# Substitutions in a nanobody designed against a sulfurtransferase

The binder covers a patch of a sulfurtransferase from Gammaproteobacteria incertae sedis, made up of a loop near the N-terminus, a helical stretch that mixes charged and hydrophobic side chains, and the loop that follows. All structures and effects described here come from a prediction model, not from measurement, and real binding may differ.

Target sequence: MGNLLTGEKPLAFDHDGFMIDAAEWDEEIAEKIALLDGFNSLTPGQWRVIKCLRGEFQAHQMAPPIPAHVCFITHNEPHCLDTLFTSAKEAWRIAGLPNPGEEAQAYM

Starting binder, a 118-residue nanobody (VHH): QVQLQESGGGLVQAGGSLRLSCAASGTITSSTYMGWYRQAPGKEREFVATISWDGSTKYADSVKGRFTISRDNAKNTVYLQMNSLKPEDTAVYYCAVIDISKRLNIYWGQGTQVTVSS

Predicted starting complex, target first:
């Protein structure tokens, strides 16, 4: 609750359902997003993919990660985001990545 | 802060029905989800259903078609209608309020036992 200067708290998510402030993310927030979205506690395999998504985002000048590449380097099949998280959008939400834009959302 | 009180749990035969209620007291914003989660002995807490302030719902696959979540915004109360109950539904059911503000604050009820006998 610490940083509110008005009577209403800022929302965690934008209109499209992505985190507004990626710097606020930590593993506790990831588990809370997963809980809200209907997942159980994240498994170690899910965590490896989530951390890879964040690492790739940071390493590539904040460009949206490529799902098949993330799946490959985490030793998964190319559709691992669908398998582990039901969709790329869910994986992106739990990873706390900012809105990737309309073009990237179209392929989620 | 938010305080939650569940009611409506109990013992019921397989195929039967129960209706859970959860009344929330304290300050609740329009940026909240209300939901039901459950925990069976020896298992982790699992998602059952959520409902947003505007009435949008989501269900776990295991309960879809059998359970219905609803809310009464005037009473700050969420309900879970549980039909066609199975022994696998036996658990402590927890009400939650999820404030989707910056830190995603989650408030939990104390839980109500649901036991489904075969």
């Amino acid at each position: 609750m610490g940083n509110l200067l008005t009577g209403e708290k800022p929302l965690a998510f934008d209109h499209d359902g992505f985190m507004i402030d990626a710097a606020e993310w930590d593993e506790e927030i990831a588990e809370k997003i997963a809980l809200l979205d209907g997942f159980n506690s994240l498994t170690p395999g899910q965590w490896r993919v989530i951390k890879c998504l964040r690492g790739e985002f940071q390493a590539h000048q904040m460009a949206p990660p490529i799902p098949a590449h993330v799946c490959f380097i985490t030793h998964n099949e190319p559709h691992c985001l669908d398998t582990l998280f039901t969709s790329a959008k869910e994986a992106w939400r739990i990873a706390g990545l900012p809105n990737p834009g309309e073009e990237a959302q179209a392929y989620m | 802060q938010v305080q939650l009180q569940e009611s409506g749990g109990g013992l019921v035969q397989a195929g039967g029905s129960l209706r859970l209620s959860c009344a929330a007291s304290g300050t609740i914003t329009s940026s909240t989800y209300m939901g039901w989660y459950r925990q069976a002995p020896g298992k982790e807490r699992e998602f059952v259903a959520t409902i947003s302030w505007d009435g949008s719902t989501k269900y776990a696959d295991s309960v879809k078609g059998r359970f219905t979540i609803s809310r009464d915004n005037a009473k700050n109360t969420v309900y879970l209608q549980m039909n066609s109950l199975k022994p696998e539904d036996t658990a402590v059911y927890y009400c939650a309020v999820i404030d989707i503000s910056k830190r995603l604050n989650i408030y939990w009820g104390q839980g109500t036992q649901v036991t489904v006998s075969s």

Residues are numbered sequentially along each chain, not by an antibody scheme. Initially, the binder's CDR3 runs along target Lys9 to Phe13 and reaches the helical region from Glu24 to Leu36. Binder Tyr33 in CDR1, Lys58 in CDR2 and several framework residues cover target Leu35 to Ser41. Each round alters the working design, meaning the best binder so far, and is compared with it.

Round 1. The p.Asp99Trp variant shows a large loss of predicted affinity. Asp99 in CDR3 forms a salt bridge with target Lys9, whereas the variant cannot be placed on the target with confidence. Tryptophan removes the charge and adds a large ring, which this part of the loop may be unable to accommodate. The starting binder remains the working design.

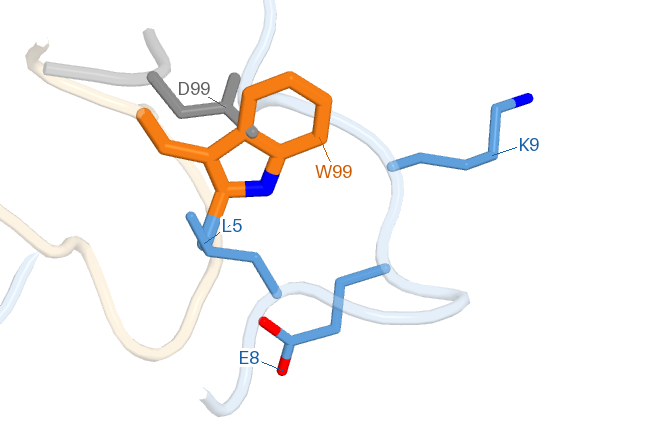
Close-up of p.Asp99Trp, with the old side chain in gray, the new one in orange, and target Leu5, Glu8 and Lys9 in blue. Dashes in these pictures mark polar contacts in a single prediction; a bond that most other predictions lack is treated as absent in the text.

Round 2. Together, p.Tyr33Phe and p.Leu104Met amount to a predicted improvement. Phe33 lies against target Leu36 as the tyrosine does, without the hydroxyl. In CDR3, Met104 keeps the leucine's contacts with target Ala12, Phe13, Ile29, Lys32 and Ile33, and adds a hydrogen bond from its backbone to Lys32. Flexible methionine may fit this largely hydrophobic site better, although neither substitution is tested alone. Binder Lys102 gains contact with target Pro10, while binder Lys58 and Arg103 lose polar interactions. Both substitutions are carried forward.

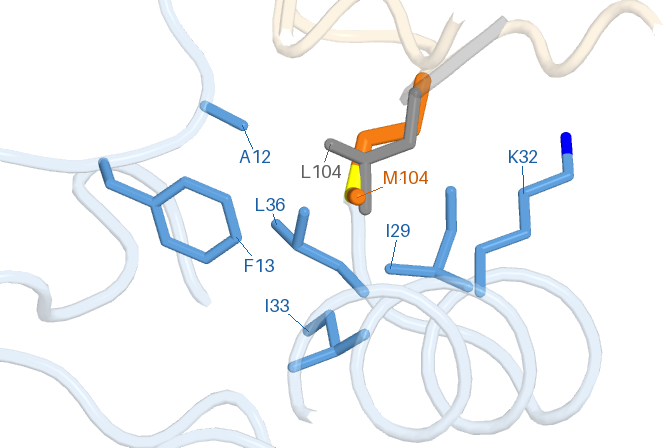
Close-up of p.Leu104Met with target Ala12, Phe13, Ile29, Lys32, Ile33 and Leu36.

Round 3. For p.Lys102Leu with p.Met104Gly, the modelled effect on binding is strongly unfavorable. In the working design, Lys102 in CDR3 makes a backbone-to-backbone hydrogen bond with target Pro10 and a salt bridge with Glu24, and Met104 occupies the hydrophobic site. The variant yields no reliable complex. Leucine cannot pair with a carboxylate and glycine has no side chain to fill the site, so either could be responsible. Neither is kept.

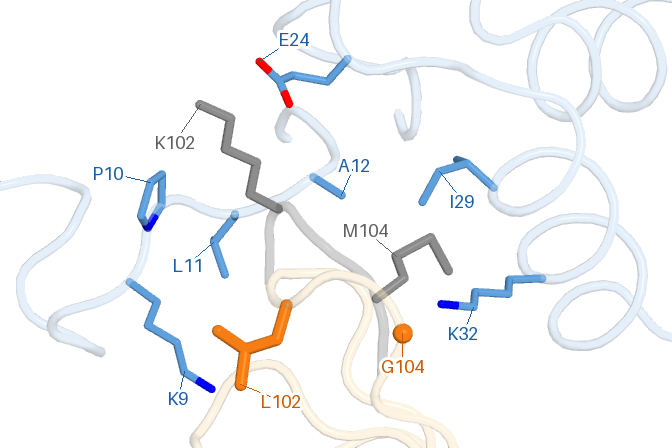
Close-up of p.Lys102Leu and p.Met104Gly, with the variant overlaid on the earlier pose near target Pro10, Ala12, Glu24, Ile29 and Lys32.

Round 4. For binding to the target, p.Lys102Arg with p.Met104Leu is predicted to be very harmful. Arg102 preserves the lysine's interactions and adds a salt bridge to target Asp21, and binder Arg103 pairs with Asp26 and Glu28. Leu104, however, lacks the methionine's contacts with target Ala12 and Ile29. Poorer hydrophobic packing may outweigh the exposed ion pairs, but the contacts do not readily explain so large a loss. The working design is unchanged.

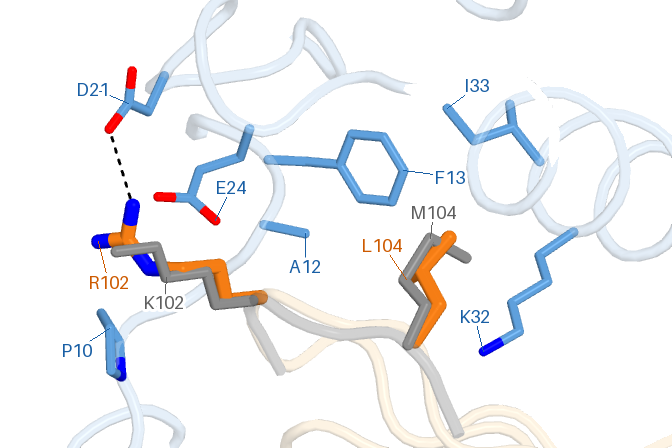
Close-up of p.Met104Leu and p.Lys102Arg with target Pro10, Ala12, Phe13, Asp21, Glu24, Lys32 and Ile33.

Round 5. For the variant with p.Phe33Leu and p.Lys102Trp, computed affinity declines sharply. Leu33 does not maintain the ring's contact with target Leu36, possibly because it is too short. Trp102 keeps the backbone bond to target Pro10 and rests against Lys9 and Glu24, but a hydrogen bond replaces the Glu24 salt bridge. Binder Ile100 also loses target Phe13, and Met104 loses Ala12. The two effects cannot be separated, and the pair is discarded.

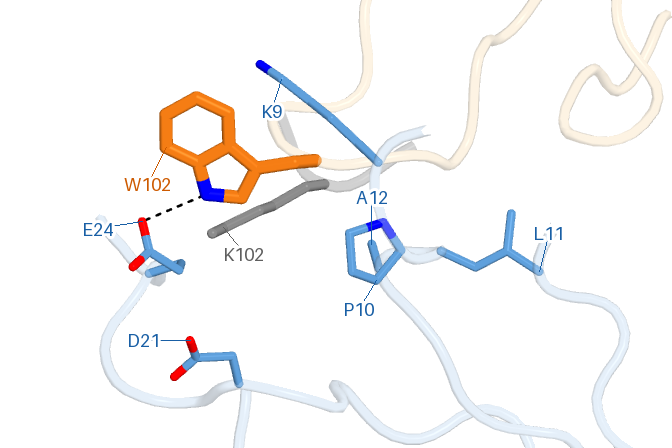
Close-up of p.Lys102Trp with target Lys9, Pro10, Leu11, Ala12, Asp21 and Glu24.

Round 6. With p.Arg103Gln in place, the target is predicted to be engaged far less well than by the working design. Arg103 in CDR3 only grazes target Ile29 and Lys32 at this stage, and Gln103 only grazes Lys9. The binder nevertheless moves, and its Ile100 and Lys102 lose their backbone bonds to target Ala12 and Pro10. The arginine's charge may help orient the loop near the target's acidic residues, though its sparse contacts do not show this. Arg103 is retained.

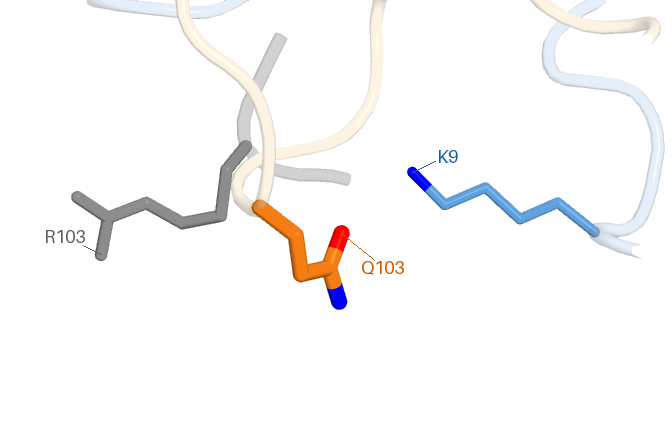
Close-up of p.Arg103Gln near target Lys9, with the old binder overlaid on the new pose.

Round 7. The variant combining p.Lys102Tyr and p.Ile106Leu shows a loss of predicted affinity. Tyr102 still touches target Pro10 but has neither the backbone bond to it nor the Glu24 salt bridge. Later in CDR3, Leu106 keeps the isoleucine's contact with target Leu35 and loses Lys32. Weaker anchoring at either position could account for the result, and neither substitution is adopted.

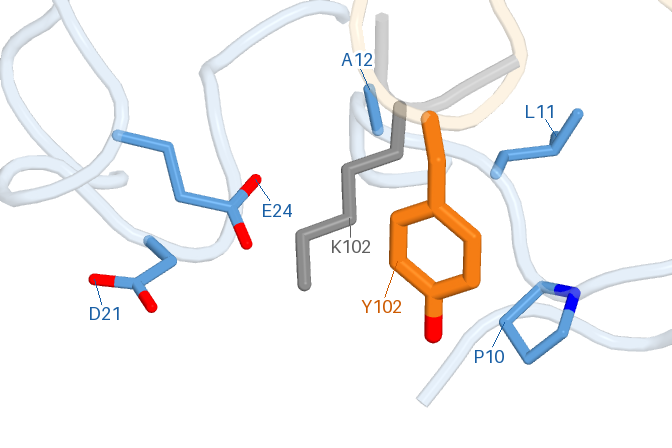
Close-up of p.Lys102Tyr with target Pro10, Leu11, Ala12, Asp21 and Glu24.

Round 8. On its own, p.Ile106Val is a neutral change in the prediction. Valine, also β-branched but one carbon smaller, reaches the same target residues, Lys32 and Leu35, which suggests that the extra carbon contributes little. Binder Met104 loses contact with target Ala12 at no evident cost. The working design keeps Ile106.

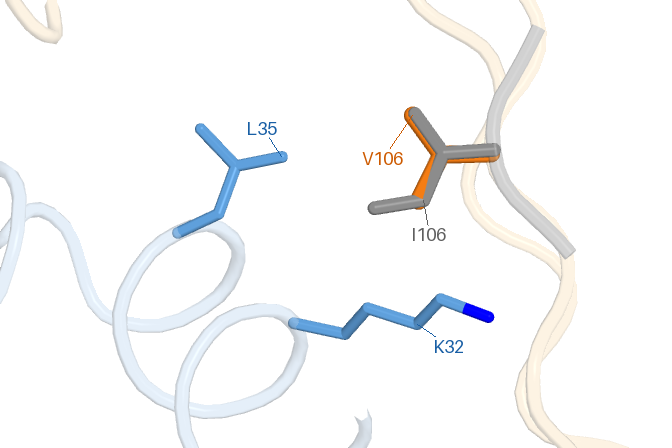
Close-up of p.Ile106Val with target Lys32 and Leu35.

Round 9. The modelled effect of p.Asn105Pro on binding is favorable. Neither side chain at this CDR3 position makes lasting contact with the target. Nearby, binder Arg103 regains a hydrogen bond to the backbone of target Glu24 and a salt bridge with Asp26, and the backbone of framework Phe47 bonds to target Asn40. Proline restricts backbone rotation, so it may hold the loop in a shape suited to the surface. Pro105 joins the working design.

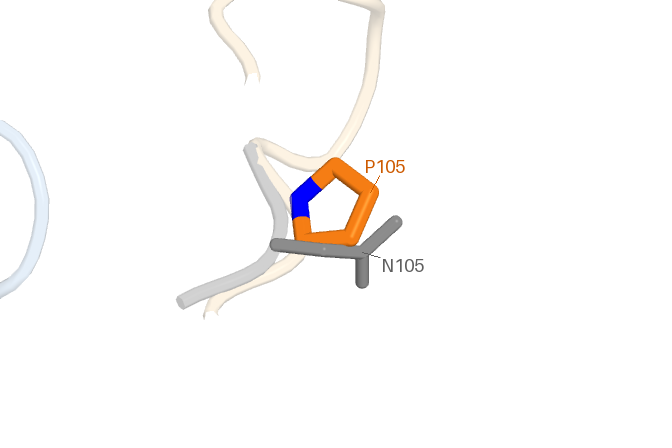
Close-up of p.Asn105Pro, with no target residue near enough to be drawn.

Round 10. For binding, p.Phe33Val with p.Met104Asp is expected to be severely detrimental. Phe33 normally meets target Leu36, and Met104 sits among Phe13, Lys32 and Ile33, but no dependable arrangement emerges for the variant. Valine is probably too short to stand in for the ring, and aspartate would bring a charge into a mostly nonpolar site. Both are dropped.

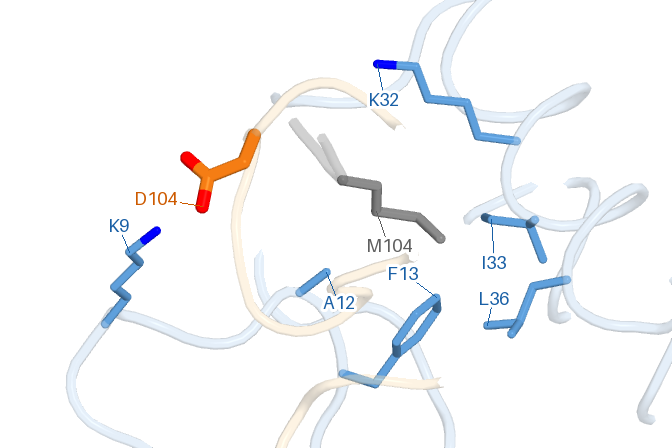
Close-up of p.Met104Asp, with the variant overlaid on the earlier pose near target Ala12, Phe13, Lys32, Ile33 and Leu36.

Round 11. For the variant with p.Ser101Val and p.Ile106Val, predicted affinity improves. In CDR3, Ser101 touches only target Lys9, whereas Val101 also reaches the nonpolar ring of Pro10. Val106 contacts target Leu35 as well as Lys32, binder Ile98 gains Leu35, and Lys102 recovers its Glu24 salt bridge. Since p.Ile106Val alone is neutral in round 8, Val101 is the likelier source of the gain, although the background now differs. Binder Asp99 loses its salt bridge to Lys9, suggesting that round 1 reflects tryptophan's bulk more than the missing charge. Both valines are carried forward.

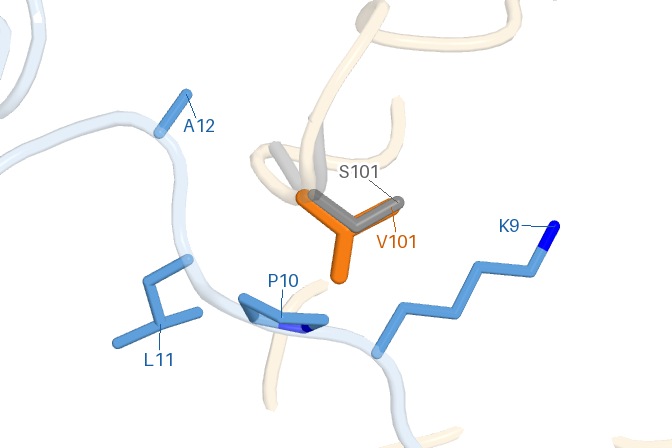
Close-up of p.Ser101Val with target Lys9, Pro10, Leu11 and Ala12.

Round 12. With p.Thr50Ser in place, modelled engagement of the target is much poorer than with the working design. Both side chains at this CDR2 position make only marginal contact with target Leu36. Binder Ile100 gains contact with Leu36 and Met104 loses Ile29, but these small changes leave the size of the loss unexplained. Thr50 stays.

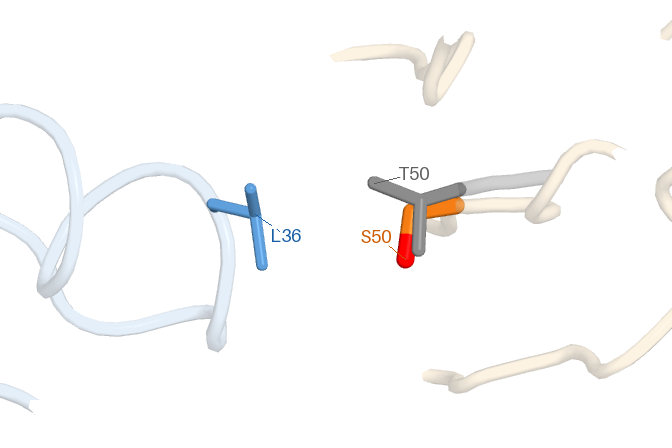
Close-up of p.Thr50Ser with target Leu36.

Round 13. The variant carrying p.Thr27Val and p.Val101Ile shows a drop in predicted affinity. Position 27 in CDR1 has no persistent target contact in either form. Ile101 keeps target Lys9 and Pro10, adds Glu8 and bonds through its backbone to Lys32, but the binder settles differently. The backbone of binder Ile100 pairs with target Leu11 instead of Ala12, and Lys102 loses its bond to Pro10. The larger side chain may push the loop out of register, though an indirect effect of Val27 is not excluded. Neither is kept.

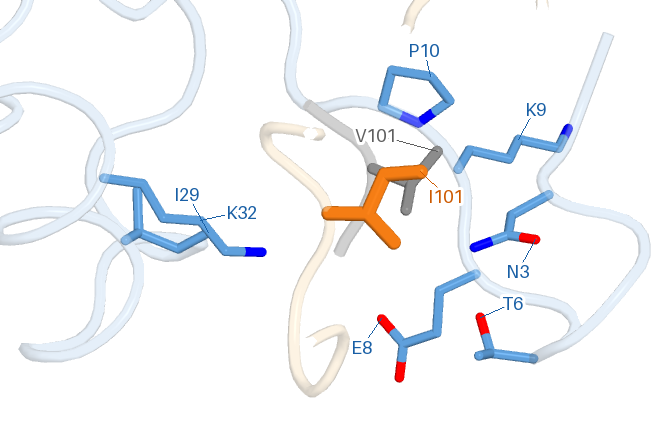
Close-up of p.Val101Ile near target Glu8, Lys9, Pro10, Ile29 and Lys32, with the old binder overlaid on the new pose.

Round 14. The pair p.Met104Tyr and p.Val106Asp is a major predicted setback. Tyr104 retains the backbone bond to target Lys32 but none of the methionine's packing against Phe13, Ile29, Lys32 and Ile33. Asp106 gains a salt bridge with target Lys32 and gives up Leu35. The binder is displaced and loses its backbone bonds to target Pro10 and Ala12. The rigid ring may not fit the site, and the new ion pair appears not to compensate. The working design stands.

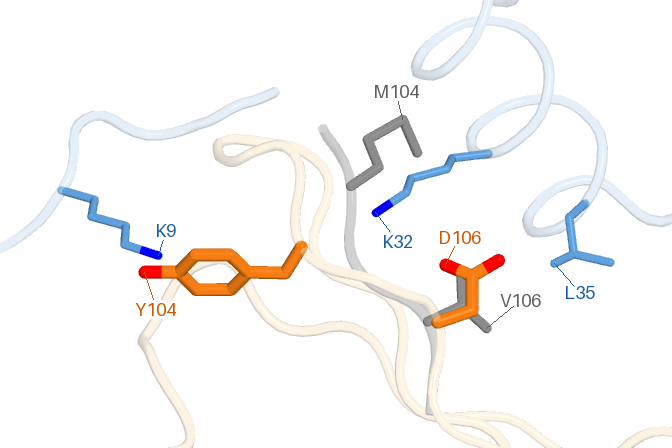
Close-up of p.Met104Tyr and p.Val106Asp near target Lys9, Lys32 and Leu35, with the old binder overlaid on the new pose.

Round 15. For p.Thr50Val with p.Ile98Leu, the computed effect on binding is highly unfavorable. Val50, like threonine, only brushes target Leu36. Leu98 in CDR3 keeps target Leu35 and Leu36 and adds Lys32, but the binder repositions and its backbone bonds to target Pro10 and Ala12 are lost. Either the altered branching at 98 or the missing hydroxyl at 50 may disturb the support for CDR3. Neither substitution is adopted.

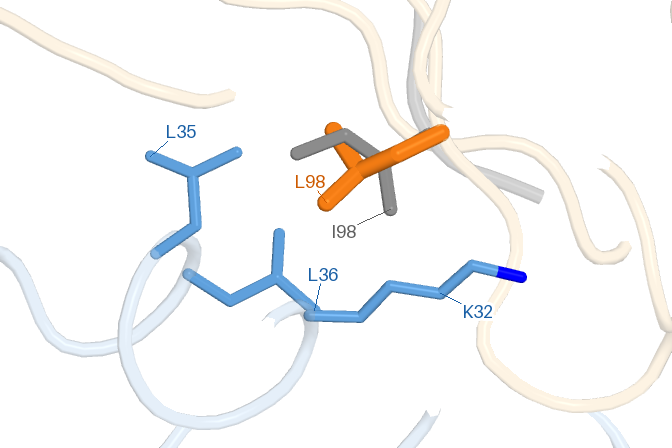
Close-up of p.Ile98Leu near target Lys32, Leu35 and Leu36, with the old binder overlaid on the new pose.

Round 16. For binding to the target, p.Arg103Trp is predicted to be very damaging. In the working design, Arg103 forms salt bridges with target Asp26 and Glu28, bonds to the Glu24 backbone and to Lys32, and lies along Ile29. Trp103 holds no stable contact, the binder changes position, and its Met104 loses target Ile29. Together with round 6, this suggests that the acidic patch calls for a long, positively charged side chain. Arg103 is retained.

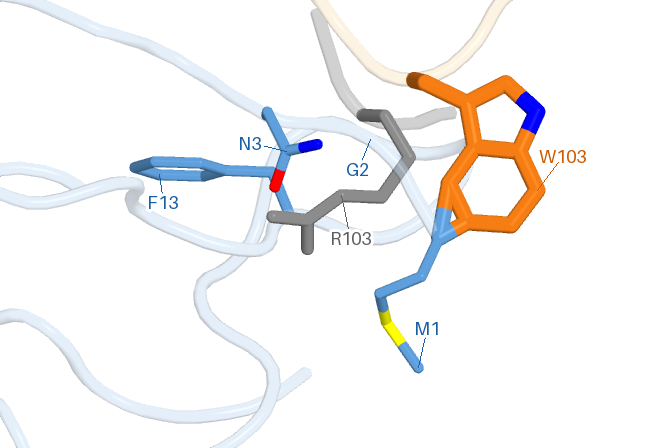
Close-up of p.Arg103Trp near target Met1, Gly2, Asn3 and Phe13, with the old binder overlaid on the new pose.

The best design overall is that of round 11, carrying p.Tyr33Phe, p.Ser101Val, p.Leu104Met, p.Asn105Pro and p.Ile106Val. Its predicted binding is far better than that of the starting binder, and its interface is modelled with confidence.

Final sequence: QVQLQESGGGLVQAGGSLRLSCAASGTITSSTFMGWYRQAPGKEREFVATISWDGSTKYADSVKGRFTISRDNAKNTVYLQMNSLKPEDTAVYYCAVIDIVKRMPVYWGQGTQVTVSS

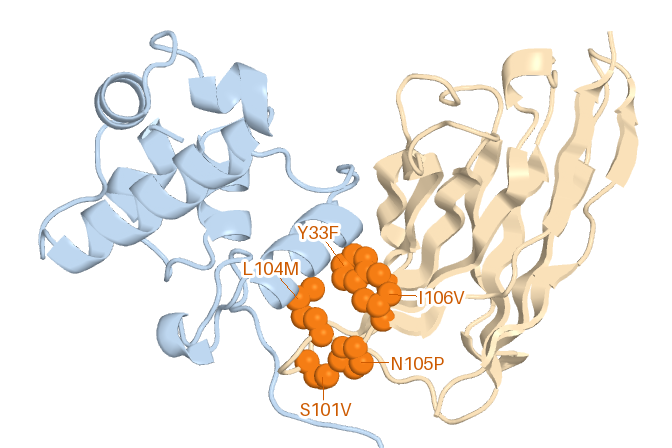
The whole final complex, with the target in pale blue, the binder in pale orange and the side chains that differ from the start as orange spheres.

Against this target, the predictions favor a CDR3 whose backbone at binder positions 100 and 102 pairs with target Ala12 and Pro10, with a compact nonpolar valine at 101. They favor Lys102 facing target Glu24, Arg103 facing Asp26 and Glu28, and a flexible, hydrophobic Met104 among Phe13, Ile29 and Ile33, followed by a proline that probably stiffens the loop. Around target Leu35 and Leu36, the preferred binder residues are an aromatic ring at 33, isoleucine at 98, valine or isoleucine at 106, and threonine at 50. Binder Tyr37, Phe47, Lys58 and Trp108 complete the interface but are not varied.

The predictions disfavor tryptophan at binder position 99, loss of the positive charge at 102 or 103, a smaller side chain at 33 or 50, and glycine, aspartate or tyrosine at 104, although several of these are tested only in pairs. Added salt bridges or contacts bring no net predicted benefit in variants that also lose the hydrophobic packing at 104 or the backbone pairing with the target loop.